Biochemist: What does the starting antibody Fv look like on its target, the liver-like fatty acid-binding protein from Diabrotica?

The target sequence is: MIPSGSYTVSDKGTFQDYLKAIGYSGDVVIFTLDVIHDGDRFTINEKHGDRVKSTTFTVGEEFDEIIMGKPVPSMASIDNDTLTIKNGDTTKTFTVTPTGLEILYKTQNASGTLIFKKD

The starting design is: VH: EVQLQQSGAELVRPGASVKLSCTASGFTFTNYRMHWVKQRPEQGLEWIGRILPEFGVTRYAPKFQDKATITADTSSNTAYLQLSSLTSEDTAVYYCTRLYMGVATGLDYWGQGTTLTVSS VL: DIQMTQTTSSLSASLGDRVTISCRASQDLDYRLNWYQQKPDGTVKLLIYYADDLQSGVPSRFSGSGSGTDYSLTISNLEQEDIATYFCQQSYNRIATFGGGTKVEIK

In silico complex, binder last:
């Protein structure tokens, strides 16, 4: 299970290549994730300076995730302490690492990783 | 070529159960929700419920909670609708249809319908 | 539960007429409303999704409008092949609730 806490990007990995492959032209910047959960209920706050994108969900229940300013129906699942969020053909997989988290972003024709250190 | 092929017409007695099938081809089955819709003769469309095949998660309309069971088999790309304790009220055409799991574009493909007749 | 109401169950119109079909929801849908056409043979097709987005392959004489609790489907130039029953459907809560339908006939 992902520990609740604050996680900051420590290595951009292959995420910039993924963003380019899906048509996003912006550069990856350092940001922070606050992960808060009680059992199967999660809140993930994505912080870019003073801006916060907050997503609250319960594993096994569909929810909306704001993606590029639009609500996108999503479903979360947990398998062997790995959290996966799926919307359409796209997944984000959160894996605990010795120093924090790794997120694998994947769609039908691209993938990329983003690496976080626990603060 | 998206296809949703439904099983053939059924004639059953009251009190029995029936299992209808809907086999998908031409798209990635696990990227869609599968819905079931009932239409009684000369009546409107009535939503029964849906399943997310990859996760096995279902939702039902309240009036079908104790009547319908929706399942899916991702190895055969098939959704199923089981109806129990059949009565004349269950005589209808039953449609399967799909809904993309991402930004929804509505129920964009419908099966041909399966006619169920419950007669004493 | 979200209730969907189409108060007009049937209407008759002439070829070439502008036809408007209304749909009301029991709560704000935030544009999460779709329109379907059911031909007399039972064939069902999606026409409009997200209140006003035209499905691929649907003639441009069909359009959707509305917001909040009140939505409309318009056929700008009624043709013979438009004889059908039209259903609205909410998709706000990821379940599908249909209106009662509006049957369109040619005079």
């Amino acid at each position: 299970m992902i520990p609740s806490g604050s996680y900051t990007v420590s290595d951009k990995g292959t995420f910039q290549d993924y963003l380019k492959a899906i048509g996003y032209s912006g550069d990856v910047v350092i940001f922070t994730l606050d992960v808060i959960h009680d059992g199967d209920r999660f809140t993930i706050n994505e912080k870019h300076g003073d801006r916060v994108k907050s997503t609250t969900f319960t594993v096994g229940e569909e929810f909306d995730e704001i993606i590029m300013g639009k609500p996108v129906p999503s479903m979360a699942s947990i398998d062997n302490d790995t959290l996966t969020i799926k919307n359409g053909d796209t997944t984000k997989t959160f894996t605990v690492t010795p120093t924090g988290l790794e997120i694998l972003y994947k769609t039908q024709n691209a993938s990329g990783t983003l690496i976080f250190k626990k603060d | 070529e998206v296809q949703l092929q439904q099983s053939g017409a059924e004639l059953v007695r009251p009190g029995a159960s029936v299992k209808l099938s809907c086999t998908a081809s031409g798209f990635t089955f696990t990227n869609y929700r599968m819905h079931w819709v009932k239409q009684r003769p000369e009546q409107g469309l009535e939503w029964i419920g849906r399943i997310l095949p990859e996760f096995g998660v279902t939702r039902y309309a309240p009036k079908f909670q104790d009547k319908a069971t929706i399942t899916a088999d991702t190895s055969s790309n098939t959704a199923y609708l089981q109806l129990s304790s059949l009565t004349s009220e269950d005589t209808a055409v039953y449609y399967c249809t799909r809904l993309y799991m991402g930004v929804a574009t509505g129920l964009d493909y419908w099966g041909q319908g399966t006619t169920l007749t419950v007669s004493s | 539960d979200i209730q969907m109401t189409q108060t007009t169950s049937s209407l008759s119109a002439s070829l070439g007429d502008r036809v408007t079909i209304s749909c009301r929801a029991s709560q704000d849908l935030d544009y999460r409303l779709n329109w379907y056409q059911q031909k007399p043979d039972g064939t069902v097709k999606l026409l409009i999704y997200y209140a006003d987005d035209l499905q691929s392959g649907v003639p441009s004489r069909f359009s959707g409008s509305g917001s909040g609790t009140d939505y409309s489907l318009t056929i700008s130039n009624l043709e013979q092949e438009d004889i059908a029953t039209y259903f609205c459907q909410q998709s706000y809560n990821r379940i599908a609730t249909f209106g009662g339908g509006t049957k369109v006939e040619i005079k």

Structural biologist: Every verdict on binding comes from a calculation, and the structures too are predicted rather than measured. Numbering is sequential along each chain.

The Fv sits on a patch of strands and loops. At the acidic end, VH Arg33 and Arg50 form salt bridges with target Glu62, while VL Arg32 and Arg94 pair with target Asp64. VH Phe55 and Val57 cover target Met75. Target Lys86 meets VH Thr30, Asn31 and Glu54, and VH Tyr100 rests on the target's Gly88–Asp89 loop.

Biochemist: What happens with VH Phe55Tyr, VH Ala104Pro and VL Leu29Ile together?

Structural biologist: That candidate is superior by the score and becomes the current lead, with all three mutations. In CDR-H2, Phe55 lies against target Met75, Ser77 and Lys86, whereas tyrosine keeps only Met75. VH Pro104 reaches target Pro73, where alanine has no lasting contact, and may also stiffen CDR-H3. VL position 29 stays off the target. No single mutation can be given the credit.

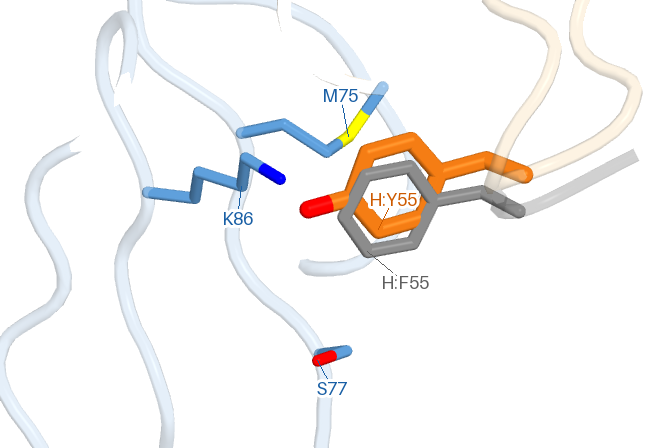
VH Phe55Tyr beside target Met75, Ser77 and Lys86, with the old side chain gray, the new one orange and the target's residues blue. The close-ups each come from a single predicted structure, whose polar contacts are dashed; a bond that most other predictions lack is treated as absent in the text.

Biochemist: And VH Tyr100Ile on that lead?

Structural biologist: It is strongly disfavored by the calculation. The tyrosine lies on target Gly88 and hydrogen-bonds to Asp89, including its backbone. Isoleucine has neither ring nor hydroxyl, and the candidate cannot be placed reliably. This particular lead seems to depend on that hold on the loop.

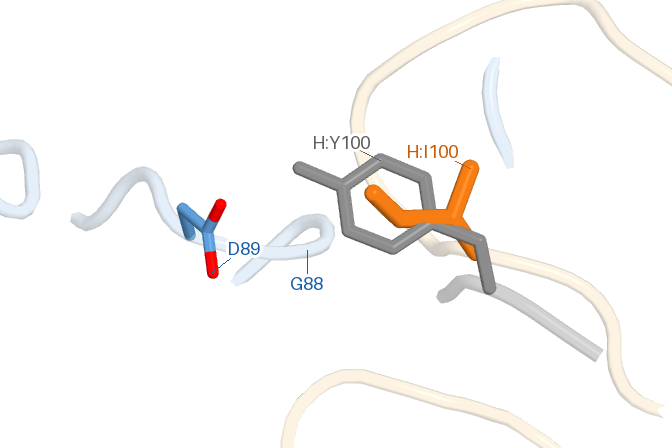
VH Tyr100Ile with target Gly88 and Asp89.

Biochemist: How about VH Leu99Lys, VH Val103Arg and VL Arg94Lys?

Structural biologist: The set is far inferior by the score, so the lead stands. In the lead, VH Leu99 makes no stable contact, VH Val103 grazes target Val72, and VL Arg94 lies along target Glu62 and Phe63 while pairing with Asp64. The candidate has no trustworthy pose, and this comparison cannot divide the blame.

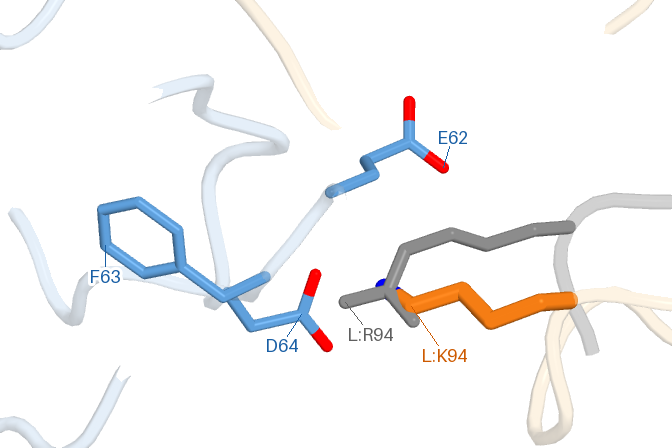
VL Arg94Lys near target Glu62, Phe63 and Asp64.

Biochemist: What does VL Arg94Lys do alone?

Structural biologist: It is computed to be highly unfavorable, again without a dependable placement. Lysine keeps the charge that suits target Asp64 but lacks arginine's flat, branched guanidinium group. Charge alone appears insufficient in this lead, and this mutation could account for the previous result.

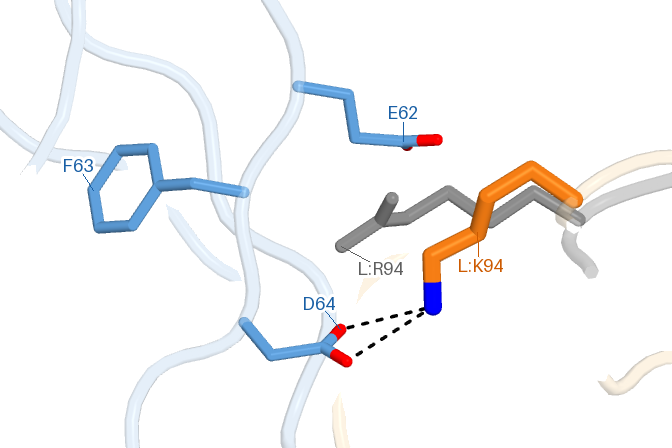
VL Arg94Lys and the target stretch from Glu62 to Asp64.

Biochemist: Suppose VH Tyr100Ile and VL Arg94Lys are combined?

Structural biologist: The calculation heavily disfavors the pair. It alters both the tyrosine on target Gly88 and Asp89 and the arginine at target Asp64, and no convincing complex emerges. Neither mutation rescues the other here.

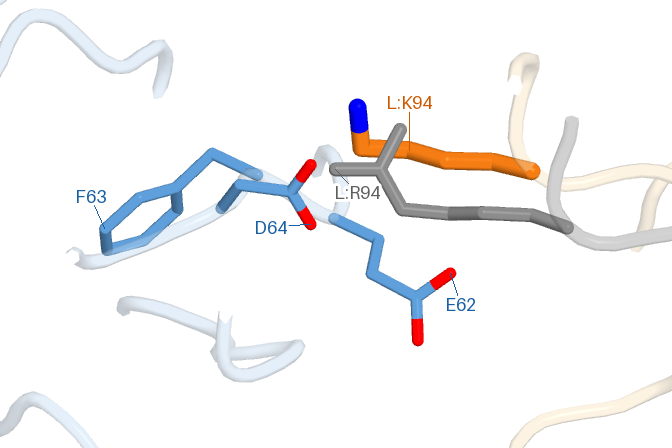
VL Arg94Lys, from the paired mutations, with target Glu62, Phe63 and Asp64.

Biochemist: What about VH Arg33Gly with VH Val103Arg?

Structural biologist: This is computed to be favorable, and both mutations enter the current lead. Glycine gives up the salt bridge to target Glu62, and VH Arg103 only brushes target Val72 and Pro73. The backbone of VH Thr30 also loses its hydrogen bond to target Lys86. The gains lie elsewhere: VH Met101 settles against target Glu62 and Pro73, and VH Pro104 against target Lys70. Removing a bulky arginine may let CDR-H3 seat differently, although the two mutations' effects are not separated.

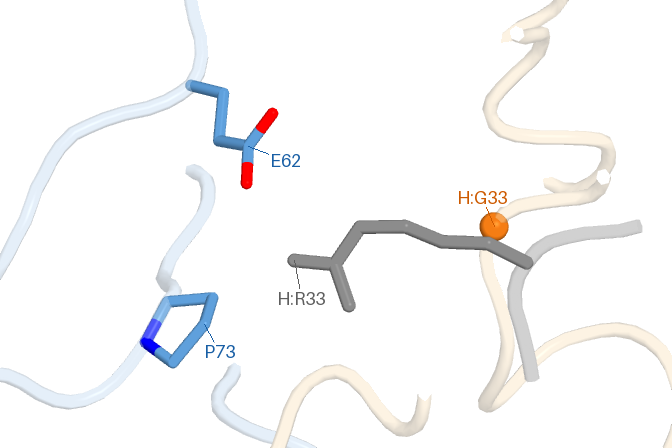
VH Arg33Gly with target Glu62 and Pro73.

Biochemist: From there, how do VH Arg103Glu and VL Arg94Gly fare?

Structural biologist: They are much inferior by the score, and the pose is uncertain. In the lead, VL Arg94 hydrogen-bonds to the backbone of target Glu62, rests against Glu62 and Phe63, and pairs with Asp64. Glycine leaves no side chain for that work. VH Glu103 meanwhile reverses a charge at the edge of the interface, near target Val72 and Pro73. Either could contribute.

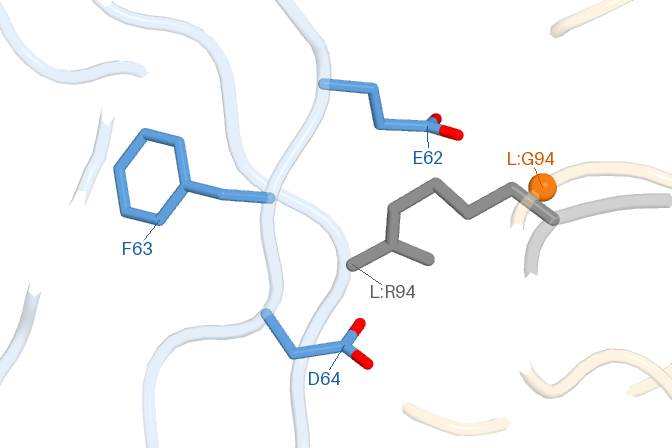
VL Arg94Gly beside target Glu62, Phe63 and Asp64.

Biochemist: What is the result for VL Tyr50Leu?

Structural biologist: It is sharply disfavored by the calculation. This CDR-L2 tyrosine lies against target Lys70 and Pro71, and with leucine the Fv finds no reliable position. A flat aromatic face probably suits the lysine's carbon chain and the proline ring better than a branched aliphatic group does.

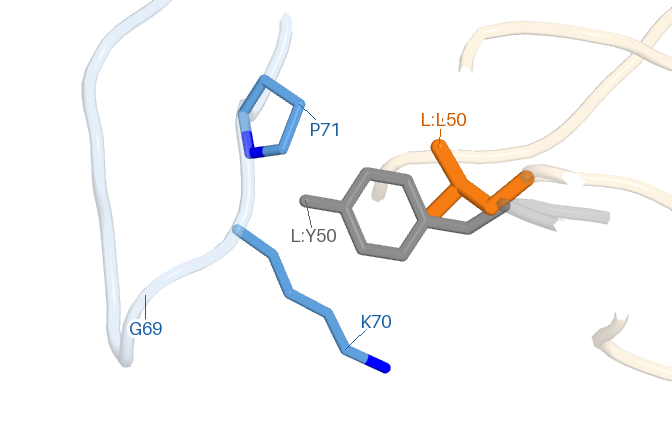
VL Tyr50Leu with target Gly69, Lys70 and Pro71.

Biochemist: And VL Arg94Lys on the current lead?

Structural biologist: Here it is favored by the calculation and is carried forward. Lysine loses arginine's contact with target Phe63 and the hydrogen bond to the Glu62 backbone, but it forms salt bridges with Glu62 as well as Asp64. The earlier lead, where this mutation fares so poorly, differs only at VH positions 33 and 103. Plausibly, removing VH Arg33 frees target Glu62 for a new positive partner.

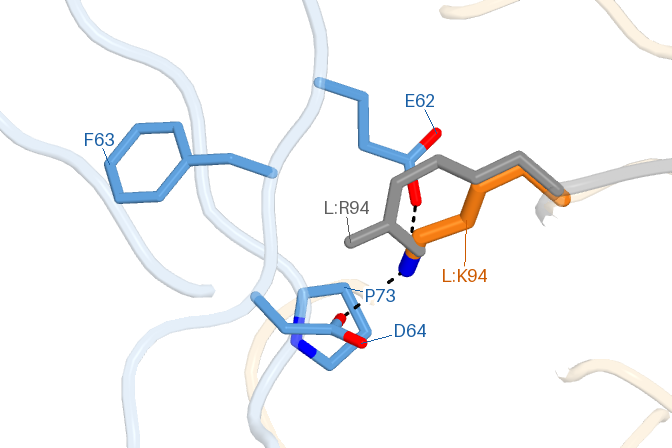
VL Arg94Lys among target Glu62, Phe63, Asp64 and Pro73.

Biochemist: What comes of VH Glu54Trp, VH Tyr100Lys and VL Arg32Tyr?

Structural biologist: That candidate is computed to be very unfavorable, with no credible pose. It removes the charges that pair VH Glu54 with target Lys86 and VL Arg32 with target Asp64, along with the VH Tyr100 ring on target Gly88. Aromatic residues cannot replace salt bridges, which is a likely cost, though the individual effects are unknown.

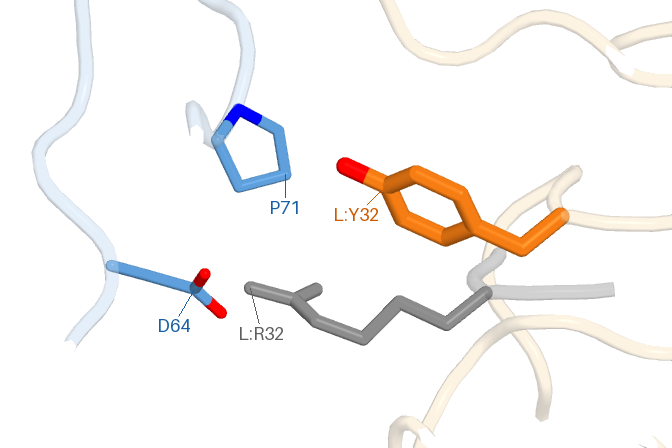
VL Arg32Tyr with target Asp64 and Pro71.

Biochemist: How does VH Tyr100Ile behave in this background?

Structural biologist: It is about level by the score, so the lead keeps tyrosine. Isoleucine leaves target Gly88 and Asp89 and only skims Pro73. Hydrogen bonds from VH Asn31 to target Lys86 and from VH Met101 to target Gly88 also go. In exchange, VH Gly102 makes a backbone hydrogen bond with target Pro73, VH Met101 meets target Ser74, and VL Lys94 meets target Phe63. Those gains seem to offset a loss that the earlier lead cannot absorb.

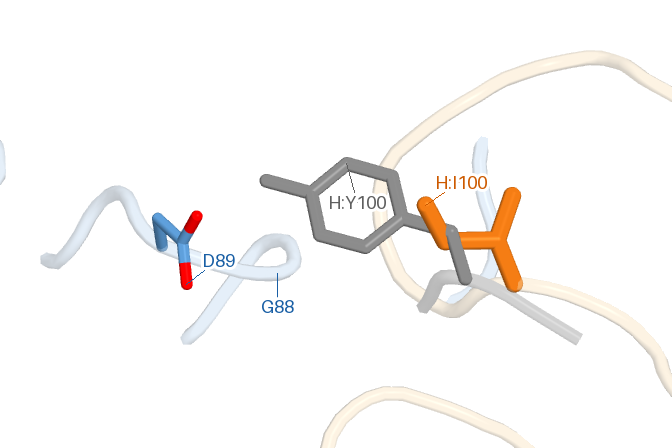
VH Tyr100Ile beside the target's Gly88 and Asp89.

Biochemist: What about VH Tyr55Val?

Structural biologist: By the score, it is far inferior. Tyrosine sits against target Met75, which the shorter valine hardly reaches. VH Leu52 picks up contact with that methionine, apparently without compensating. The reach and broad face of an aromatic ring probably matter here.

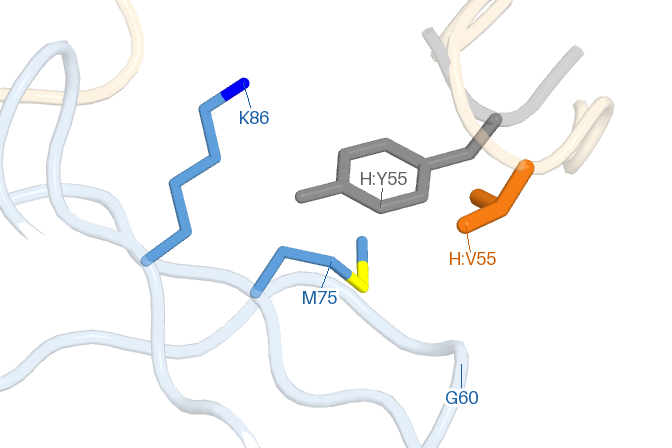
VH Tyr55Val with target Gly60, Met75 and Lys86.

Biochemist: And VH Arg50Lys, VH Pro104Arg and VL Tyr50Lys together?

Structural biologist: The calculation strongly disfavors them and gives no secure placement. In the lead, VH Arg50 pairs with target Glu62, while VH Pro104 and VL Tyr50 both lean on target Lys70. Putting positive charges around that lysine could cause repulsion, but lost packing or the shorter side chain facing Glu62 might matter too.

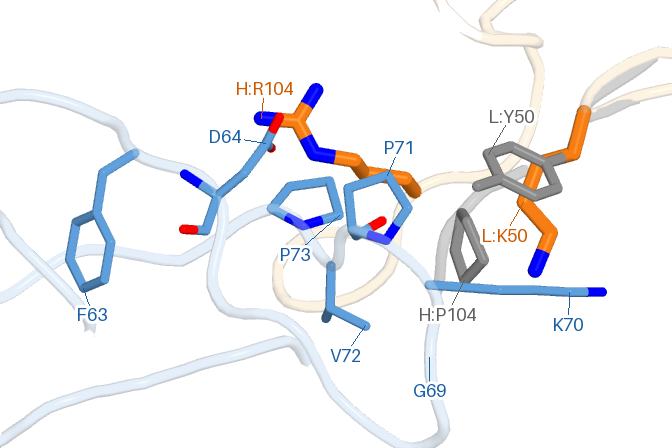
VL Tyr50Lys and VH Pro104Arg laid onto the lead's pose, with target Phe63, Asp64 and Gly69 through Pro73.

Biochemist: What does VH Met101Leu do?

Structural biologist: It is computed to be markedly unfavorable. Leucine keeps the contact with target Pro73 and the backbone hydrogen bond with Gly88, but no longer touches Glu62. Neighboring VH Tyr100 also loses its hydrogen bond to the backbone of target Asp89. Methionine's longer, unbranched chain may span this site in a way leucine cannot.

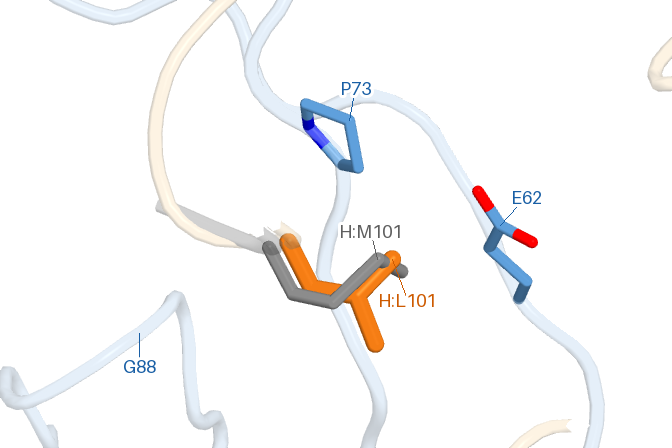
VH Met101Leu with target Glu62, Pro73 and Gly88.

Biochemist: How does VL Tyr50Trp compare with the lead?

Structural biologist: It is inferior by the score, so tyrosine stays. Tryptophan still lies against target Lys70 and Pro71, and the contacts do not explain the drop. It does retain a pose, unlike leucine in an earlier lead, which fits a preference for an aromatic ring.

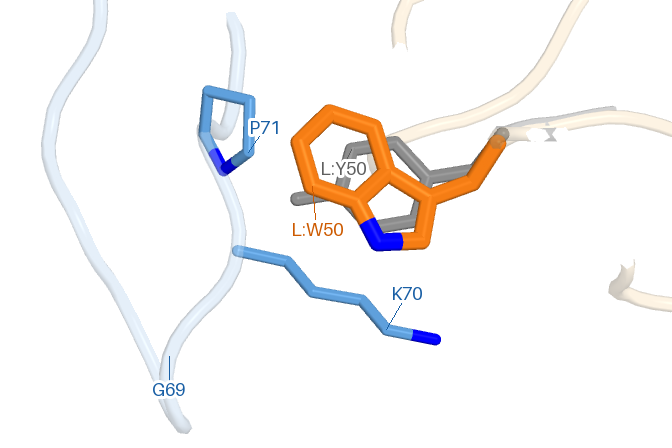
VL Tyr50Trp beside target Gly69, Lys70 and Pro71.

Biochemist: What happens with VH Asn31Leu, VH Tyr55Thr and VL Asp53Asn?

Structural biologist: This combination is heavily disfavored by the calculation, and its position on the target is unresolved. Leucine cannot reproduce the hydrogen bond from VH Asn31 to target Lys86. Threonine takes the ring off target Met75, and asparagine removes the charge pairing VL Asp53 with target Lys70. The valine result makes VH position 55 a suspect, without clearing the others.

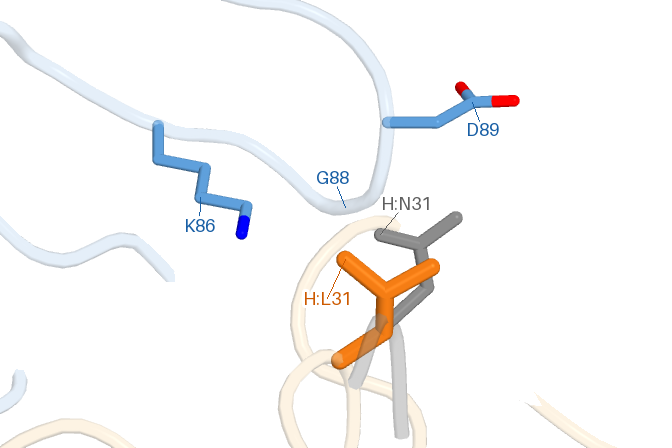
VH Asn31Leu with target Lys86, Gly88 and Asp89.

Biochemist: And VH Thr105Ser with VL Ser91Asp?

Structural biologist: The pair is computed to be unfavorable and is not kept. Neither position holds a lasting target contact before or after. Yet VH Asn31 switches its hydrogen bond from target Lys86 to Asp89, and VH Tyr100 loses its bond to the Asp89 backbone. The effect is presumably indirect, perhaps through loop shape.

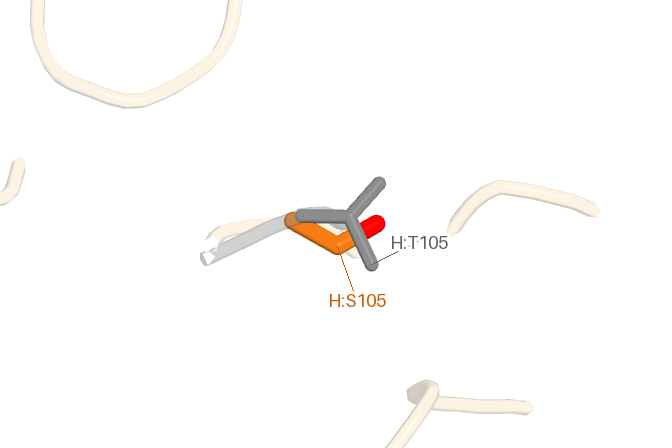
VH Thr105Ser, with no target residue close enough to be drawn.

Biochemist: Which design comes out best overall?

Structural biologist: The one carrying VH Arg33Gly, Phe55Tyr, Val103Arg and Ala104Pro, with VL Leu29Ile and Arg94Lys. It is far superior to the start by the score, and its interface is predicted with moderate confidence.

Its sequence is: VH: EVQLQQSGAELVRPGASVKLSCTASGFTFTNYGMHWVKQRPEQGLEWIGRILPEYGVTRYAPKFQDKATITADTSSNTAYLQLSSLTSEDTAVYYCTRLYMGRPTGLDYWGQGTTLTVSS VL: DIQMTQTTSSLSASLGDRVTISCRASQDIDYRLNWYQQKPDGTVKLLIYYADDLQSGVPSRFSGSGSGTDYSLTISNLEQEDIATYFCQQSYNKIATFGGGTKVEIK

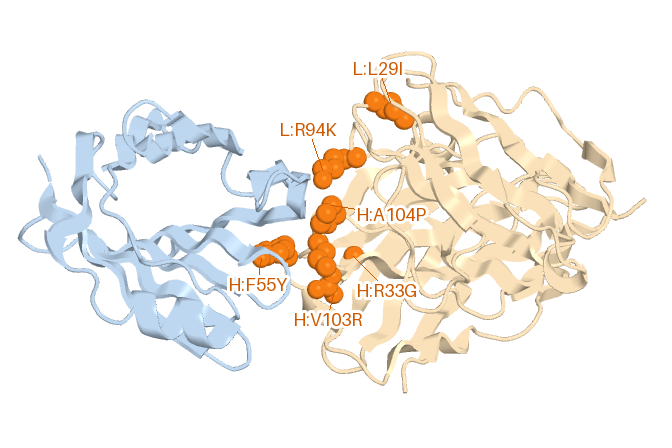
The whole final complex, with the target pale blue, the binder pale orange and side chains that differ from the start as orange spheres.

Biochemist: So what does this target want from a binder?

Structural biologist: The predictions favor matched charges. Target Glu62 and Asp64 take positive partners, namely VH Arg50, VL Arg32 and VL Lys94. Target Lys86 takes VH Glu54 and a hydrogen bond from VH Asn31, while target Lys70 takes VL Asp53. Apart from VL position 94, that picture rests on modelled contacts and grouped mutations.

They also favor close-fitting surfaces: an aromatic ring at VH 55 on target Met75, tyrosine at VL 50 on target Lys70 and Pro71, and methionine at VH 101 spanning target Glu62 and Pro73. VH Pro104 adds packing at target Lys70, and VH Tyr100 covers the target's Gly88–Asp89 loop.

They argue against replacing VH Tyr55, VH Met101 or VL Tyr50 with branched aliphatic residues and, less directly, against stripping the remaining salt bridges or crowding target Lys70 with positive charge. Context matters as well: lysine at VL 94 is favored only with VH Gly33 and Arg103 in place, and isoleucine at VH 100 is tolerated only in the design carrying all three.